Interviewer: The target is a bacterial cold-shock domain (CSD) protein: MQRGVEGLAKGSVKWFDTKKGYGFIKQPDGEDIFVHYSGIDGDGFRSLRAGEPVEFEISDGPKGPQATHVVRAP

The starting binder is an antibody Fv: VH: EVQLVQSGAEVKKPGESLKISCKGSGYTNTWSEIGWVRQMPGKGLEWMGMILADYGETYYSEKFKVQVTISADKSISTAYLQWSSLKASDTAMYYCARVDLSLNEGLDYWGQGTLVTVSS VL: DIVMTQTPLSLSVTPGQPASISCRSSQSLLDENGYTRLHWYLQKPGQSPQLLIYEVSNRYSGVPDRFSGSGSGTDFTLKISRVEAEDVGVYYCMQSSHLPSTFGQGTKVEIK

A model of the two together, with the target as the first chain:
Amino acid sequence: MQRGVEGLAKGSVKWFDTKKGYGFIKQPDGEDIFVHYSGIDGDGFRSLRAGEPVEFEISDGPKGPQATHVVRAP
Amino acid sequence: EVQLVQSGAEVKKPGESLKISCKGSGYTNTWSEIGWVRQMPGKGLEWMGMILADYGETYYSEKFKVQVTISADKSISTAYLQWSSLKASDTAMYYCARVDLSLNEGLDYWGQGTLVTVSS
Amino acid sequence: DIVMTQTPLSLSVTPGQPASISCRSSQSLLDENGYTRLHWYLQKPGQSPQLLIYEVSNRYSGVPDRFSGSGSGTDFTLKISRVEAEDVGVYYCMQSSHLPSTFGQGTKVEIK
């Protein structure tokens, strides 16, 4: 069985705390996934808000899967 | 089973340095974030700060920001609380606790505490 | 810093009777993401604190259903429907909605 498309995913921002630099992305078919500001393109984390659609890669992080290369989706 | 094991009680004199530790074990997943809580004798709980160990990022209560240093060595799943110069007013019980980011920073596992006594 | 004010500071309860503890914050704990990061802890005599309720009303794993939390904005309540001997100790609310996180001053619950 081929595993899903690792590193290419869609979801929406569950919440992101711009002062603490982390948050979670809600996936339609998966568990919430952790995002640290270092995984968000440039200064994009300053404008992320709950409910915004995003695209991202799922990477092996220090604590398991996390979102990287996070960008807003249309 | 998640466990946080703290270093043993300390008896120190004013002006001495001290570094106490909090070692996490029993995780089936990645090591979580660690917070530090002070309880002065007969008093309530005070949030001191926390560390995102995998990123080396720390957040302090302003009261403690210049008094202590919070650090970690992620290779051994250990967080630290450190004073460069202890004062008698630092006498307290110090707890570490796991900051569960998915529980909106609820402190779901606590160490047993480290009693620090600073006296002349 | 957000001041968390608990009332009462001490409570003496006959076994089997209900108890209610109030926690008030100096500012709203509702953040711009729509979350309220208000938690409750119990510190039993001689023990480390333990998490009871997270995010206002969610019971932590293994916490009996006689414990419930409620509230919003600045006013929060922990209720124990029937106090048992094992419930004695000091109860703390804590907010993590705003840096730095802060605790209430504690409410000591004793059995008469």

Where do they meet?

Designer: On a target sheet displaying Trp15, Tyr22, Phe24, Phe34 and His36, flanked by loops carrying Lys20 and Lys63. Numbering runs sequentially along each chain. The structures, and every verdict on binding, are computed rather than measured.

Interviewer: Would VH E105Q count as affinity maturation?

Designer: Yes, predicted affinity rises, and this mutant becomes the reference. VH Glu105 has a salt bridge to target Lys20 and a hydrogen bond to Tyr22, whereas glutamine makes no lasting contact. Other contacts rearrange, with VH Trp31 settling against target Phe34 and Lys63, which may outweigh the loss.

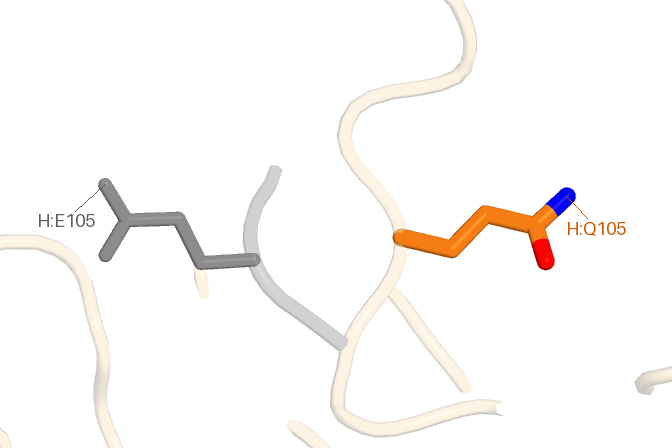
VH E105Q, with the old side chain gray and the new orange; target residues, blue in close-ups, are too distant to appear here. Dashes in these pictures mark polar contacts in a single prediction; the description keeps to bonds found in a majority of the models.

Interviewer: Could VH L101N boost binding?

Designer: No, it is predicted to reduce binding sharply. VH Leu101 rests against target Tyr22 and Phe24, and with asparagine no reliable complex emerges. A polar amide is probably a poor partner for those rings.

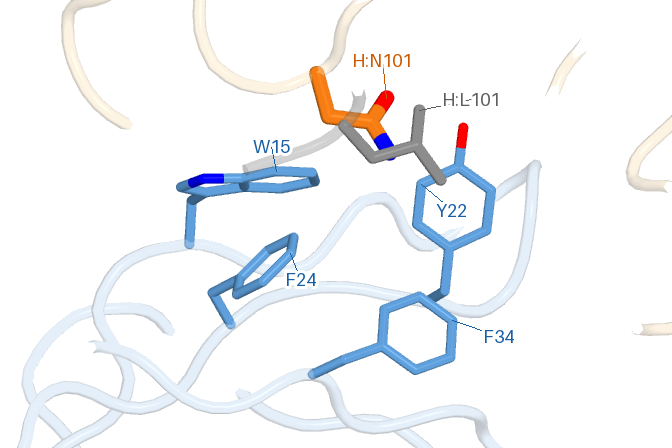
VH L101N beside target Trp15, Tyr22, Phe24 and Phe34.

Interviewer: What happens if we go with VH N104S?

Designer: Predicted binding gets much weaker. VH Asn104 only grazes target Trp15, yet the serine mutant cannot be placed with confidence. That faint contact doesn't explain so large a loss.

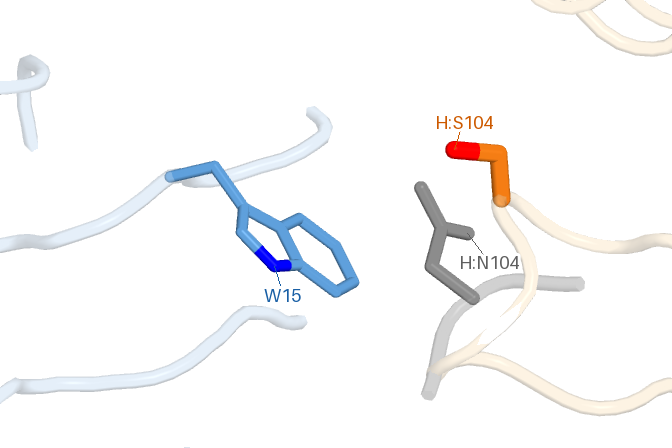
VH N104S beside target Trp15.

Interviewer: Can VL E32Y out-bind the reference?

Designer: No, it is predicted to fall far short. VL Glu32 hydrogen-bonds to both the backbone and side chain of target Thr18. A bulky tyrosine probably cannot reproduce that arrangement, and the mutant has no dependable binding mode.

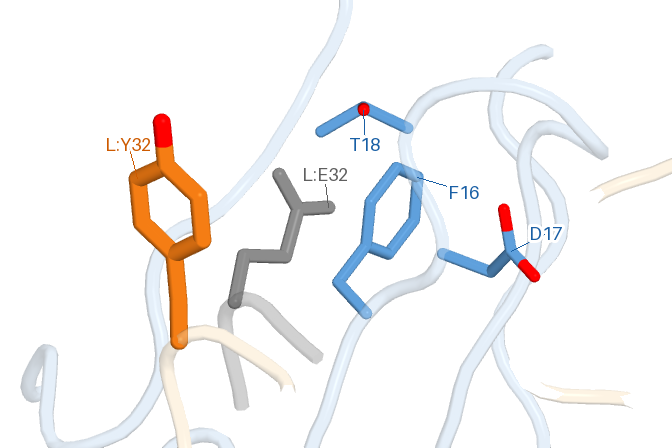
VL E32Y beside target Phe16, Asp17 and Thr18.

Interviewer: Would VH E33Y mature affinity?

Designer: No, it severely erodes computed affinity. In the reference, VH Glu33 pairs with target Lys20 and hydrogen-bonds to Tyr22. Tyrosine removes the charge and adds bulk, either of which might explain why its pose is uncertain.

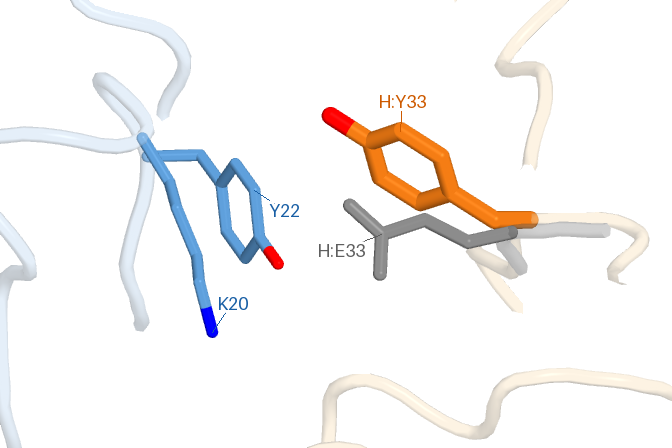
VH E33Y beside target Lys20 and Tyr22.

Interviewer: Could VH D108E strengthen binding?

Designer: Yes, it is expected to, and it becomes the reference. Neither acid holds a target contact, but VH Leu101 gains target Trp15 and the VH Ser102 backbone bonds to target Lys14, while VL Tyr35 leaves Trp15. The longer side chain may act indirectly by adjusting CDR-H3.

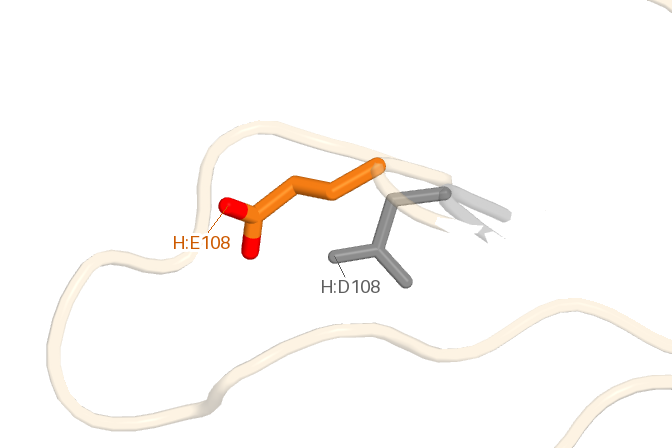
VH D108E, with no target residue near enough to draw.

Interviewer: What does VH L52V do to binding?

Designer: It gets far weaker in the prediction. VH Leu52 lies against target Tyr22, while valine meets His36 in a shifted pose. VH Glu57 loses its hold on that histidine, and VH Trp31 its hydrogen bond to the target Pro65 backbone. Leucine's reach may help seat the binder.

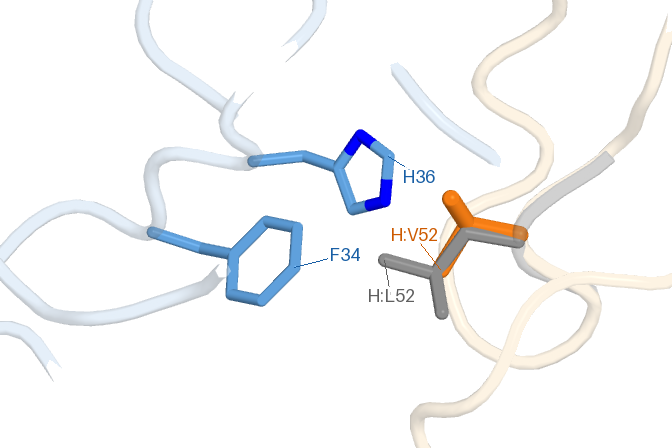
VH L52V beside target Phe34 and His36.

Interviewer: Can VH I34D/S102K beat the reference?

Designer: Yes, it is predicted to, and both mutations carry forward. VH Lys102 gives up the backbone bond to target Lys14 but keeps Phe24, touches Asp32 and forms a salt bridge with Glu31. VH Asp54 also pairs with target Lys63. VH position 34 has no steady contact either way. A positive charge plausibly suits that acidic patch, but neither mutation is tested alone.

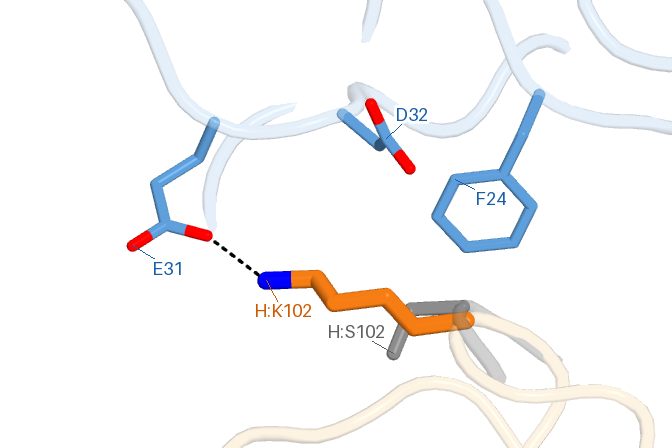
VH S102K beside target Phe24, Glu31 and Asp32.

Interviewer: Would VH E57D/L103Q be affinity-maturing?

Designer: No, modelled affinity stays flat, so the reference stands. The shorter VH Asp57 still hydrogen-bonds to target His36, though it no longer packs there, and VH position 103 stays unengaged. VL Tyr35 loses its bond to the target Lys14 backbone at no evident net cost.

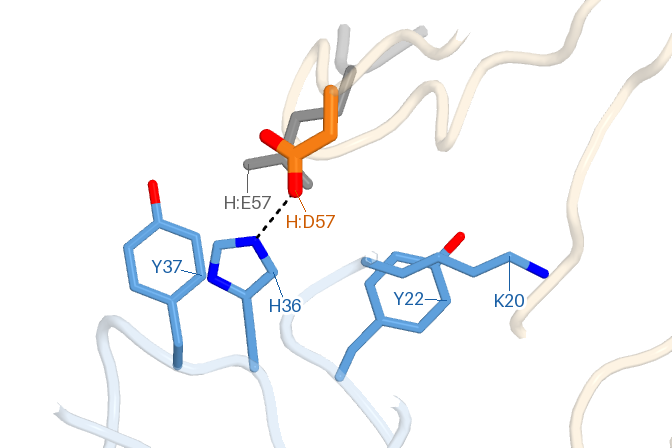
VH E57D beside target Lys20, Tyr22, His36 and Tyr37.

Interviewer: Could VH L52V/VL Y35F boost binding?

Designer: No, it is expected to reduce binding. Valine keeps the contact with target Tyr22 this time. VL Phe35 lies against target Trp15 but lacks the hydroxyl to bond with the Lys14 backbone. Valine's earlier showing makes it a suspect, though either mutation could contribute.

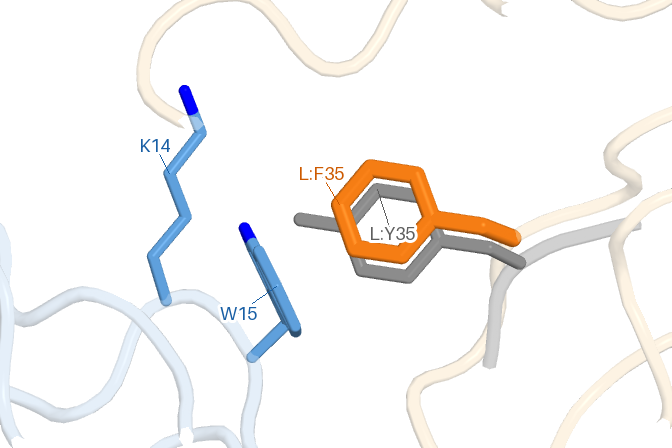
VL Y35F beside target Lys14 and Trp15.

Interviewer: What happens with VH Y55Q/E57N?

Designer: Computed binding weakens. VH Gln55 keeps target His36 but loses tyrosine's packing with Phe34 and hydrogen bond to Gln66. VH Asn57 leaves target His36 for Tyr22 and the Lys20 backbone, and the salt bridge to target Lys63 disappears. The new contacts apparently don't repay those losses.

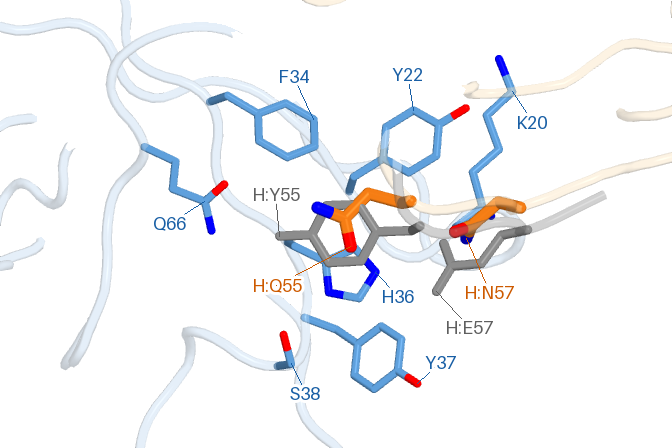
VH Y55Q/E57N with target residues including Lys20, Tyr22, Phe34, His36 and Gln66.

Interviewer: Can VH D100E out-bind the reference?

Designer: No, they tie in the prediction. Neither acid engages the target steadily, and added packing between VH Glu33 and target Lys20 brings no clear benefit.

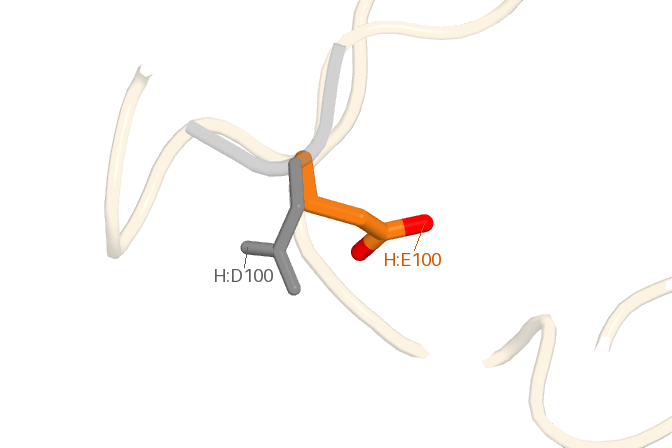
VH D100E, with no target residue near enough to draw.

Interviewer: Would VH Q105R mature affinity?

Designer: No, predicted affinity stays flat. Arginine, like glutamine, finds no lasting partner on the target. Perhaps the earlier gain here comes more from removing glutamate than from anything special about glutamine.

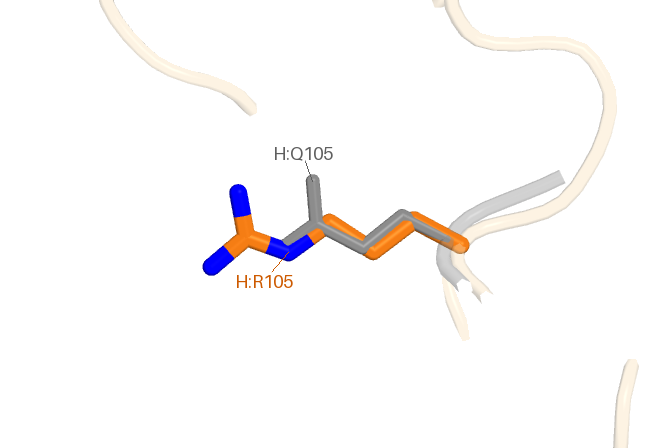
VH Q105R, with no target residue near enough to draw.

Interviewer: Could VH T28I tighten binding?

Designer: No, modelled binding stays level. Threonine has no stable contact and isoleucine merely brushes target Lys63, probably burying too little surface to matter.

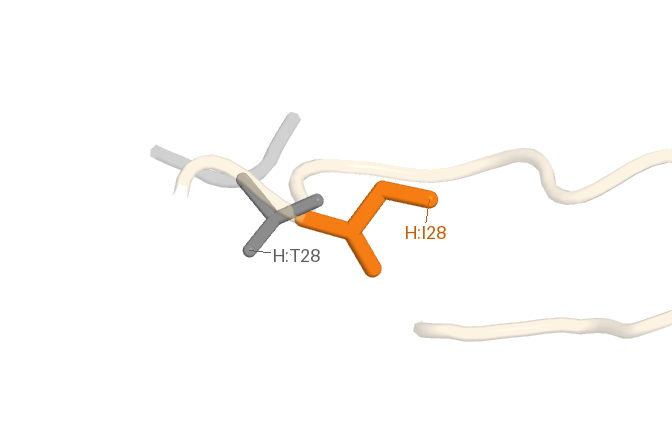
VH T28I, with no target residue near enough to draw.

Interviewer: What if we go with VH N104H?

Designer: Predicted binding is roughly unchanged. In the current reference, VH Asn104 sits against target Trp15, and histidine does the same. Both offer a flat polar group, which may be what serine lacks.

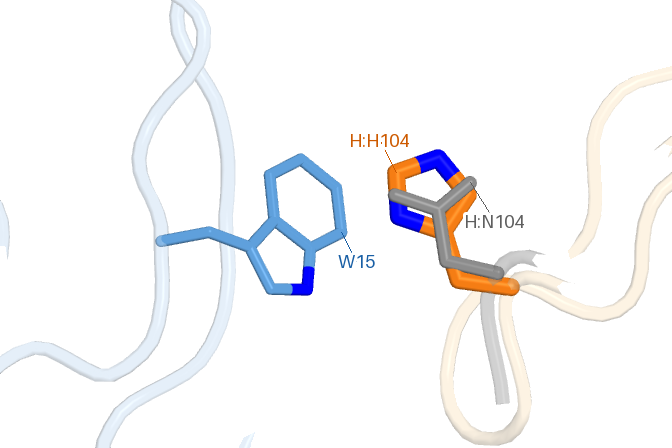
VH N104H beside target Trp15.

Interviewer: Can VH D54N/Y55P outdo the reference?

Designer: No, it is expected to fall short. VH Asn54 keeps target Pro62 but loses the salt bridge to Lys63. VH Pro55 only skims target His36, abandoning Phe34 and Gln66. Both mutants that replace VH Tyr55 lose the ring and that salt bridge together, so their importance can't be separated.

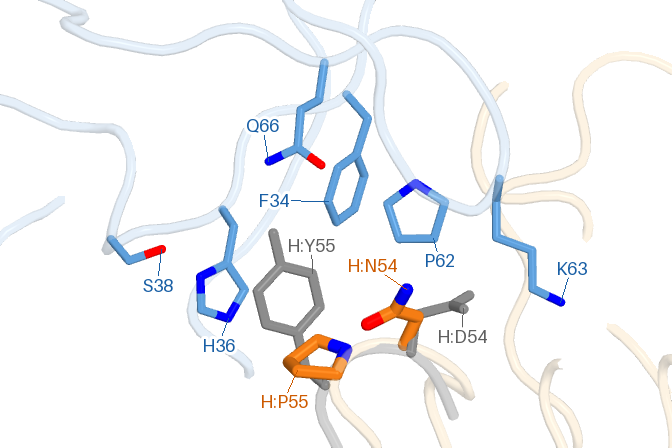
VH D54N/Y55P with target residues including Phe34, His36, Pro62, Lys63 and Gln66.

Interviewer: Would VH W31Y count as maturation?

Designer: No, computed affinity holds level. Tyrosine retains target Phe34, Pro62 and Lys63, loses Phe24 and Gln66, and adds a hydrogen bond to the Gly64 backbone. That bond may compensate for the smaller ring.

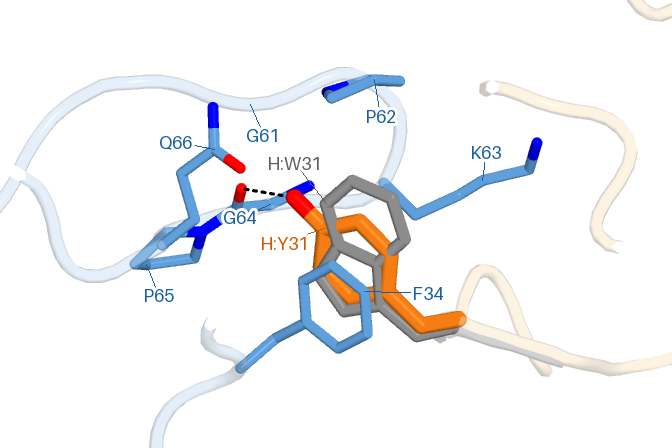
VH W31Y beside target Phe34 and Gly61 through Gln66.

Interviewer: Could VH L101Q/VL E32S boost binding?

Designer: No, it is predicted to reduce binding. VH Leu101 spans target Trp15, Tyr22 and Phe24, whereas glutamine keeps only Tyr22. VL Ser32 loses glutamate's hydrogen bonds to target Thr18. Either loss could matter, consistent with the earlier single mutants at these positions.

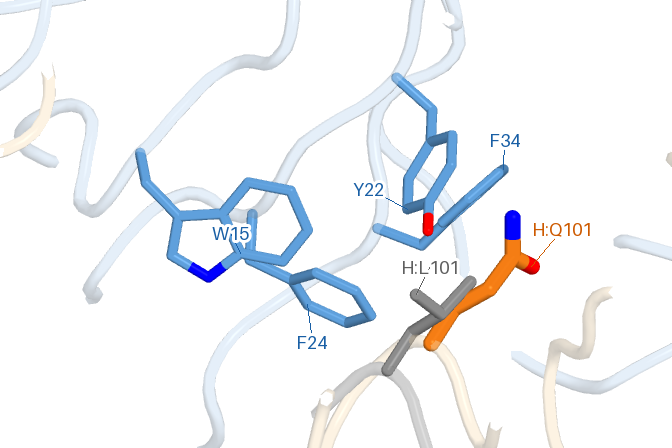
VH L101Q beside target Trp15, Tyr22, Phe24 and Phe34.

Interviewer: Which design comes out best overall?

Designer: The one carrying VH I34D/S102K/E105Q/D108E, predicted to bind far better than the start: VH: EVQLVQSGAEVKKPGESLKISCKGSGYTNTWSEDGWVRQMPGKGLEWMGMILADYGETYYSEKFKVQVTISADKSISTAYLQWSSLKASDTAMYYCARVDLKLNQGLEYWGQGTLVTVSS VL: DIVMTQTPLSLSVTPGQPASISCRSSQSLLDENGYTRLHWYLQKPGQSPQLLIYEVSNRYSGVPDRFSGSGSGTDFTLKISRVEAEDVGVYYCMQSSHLPSTFGQGTKVEIK

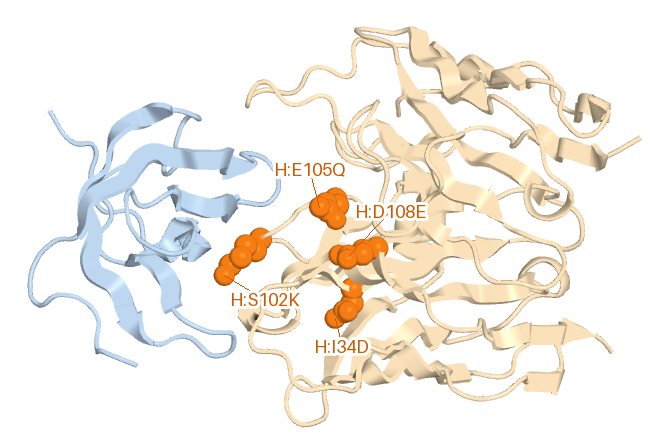
The final complex, with the target pale blue, the binder pale orange and the mutated side chains as orange spheres.

Interviewer: So what does this target want from a binder?

Designer: The predictions favor hydrophobic and aromatic side chains over its exposed rings. VH Leu101 covers target Trp15, Tyr22 and Phe24, VH Leu52 meets target Tyr22, and VH Tyr55 lies on target Phe34 and His36. Tryptophan or tyrosine serves at VH 31, and asparagine or histidine at VH 104.

Around that core, they favor matched charges and hydrogen bonds: VH Glu33 with target Lys20, VL Glu32 with target Thr18, and, on evidence from double mutants only, VH Lys102 with target Glu31, VH Asp54 with target Lys63 and an acid at VH 57 with target His36. Away from direct contact, they prefer glutamine or arginine at VH 105 and glutamate at VH 108.

They argue against polar amides at VH 101, valine at VH 52, serine at VH 104, and tyrosine in place of VH Glu33 or VL Glu32.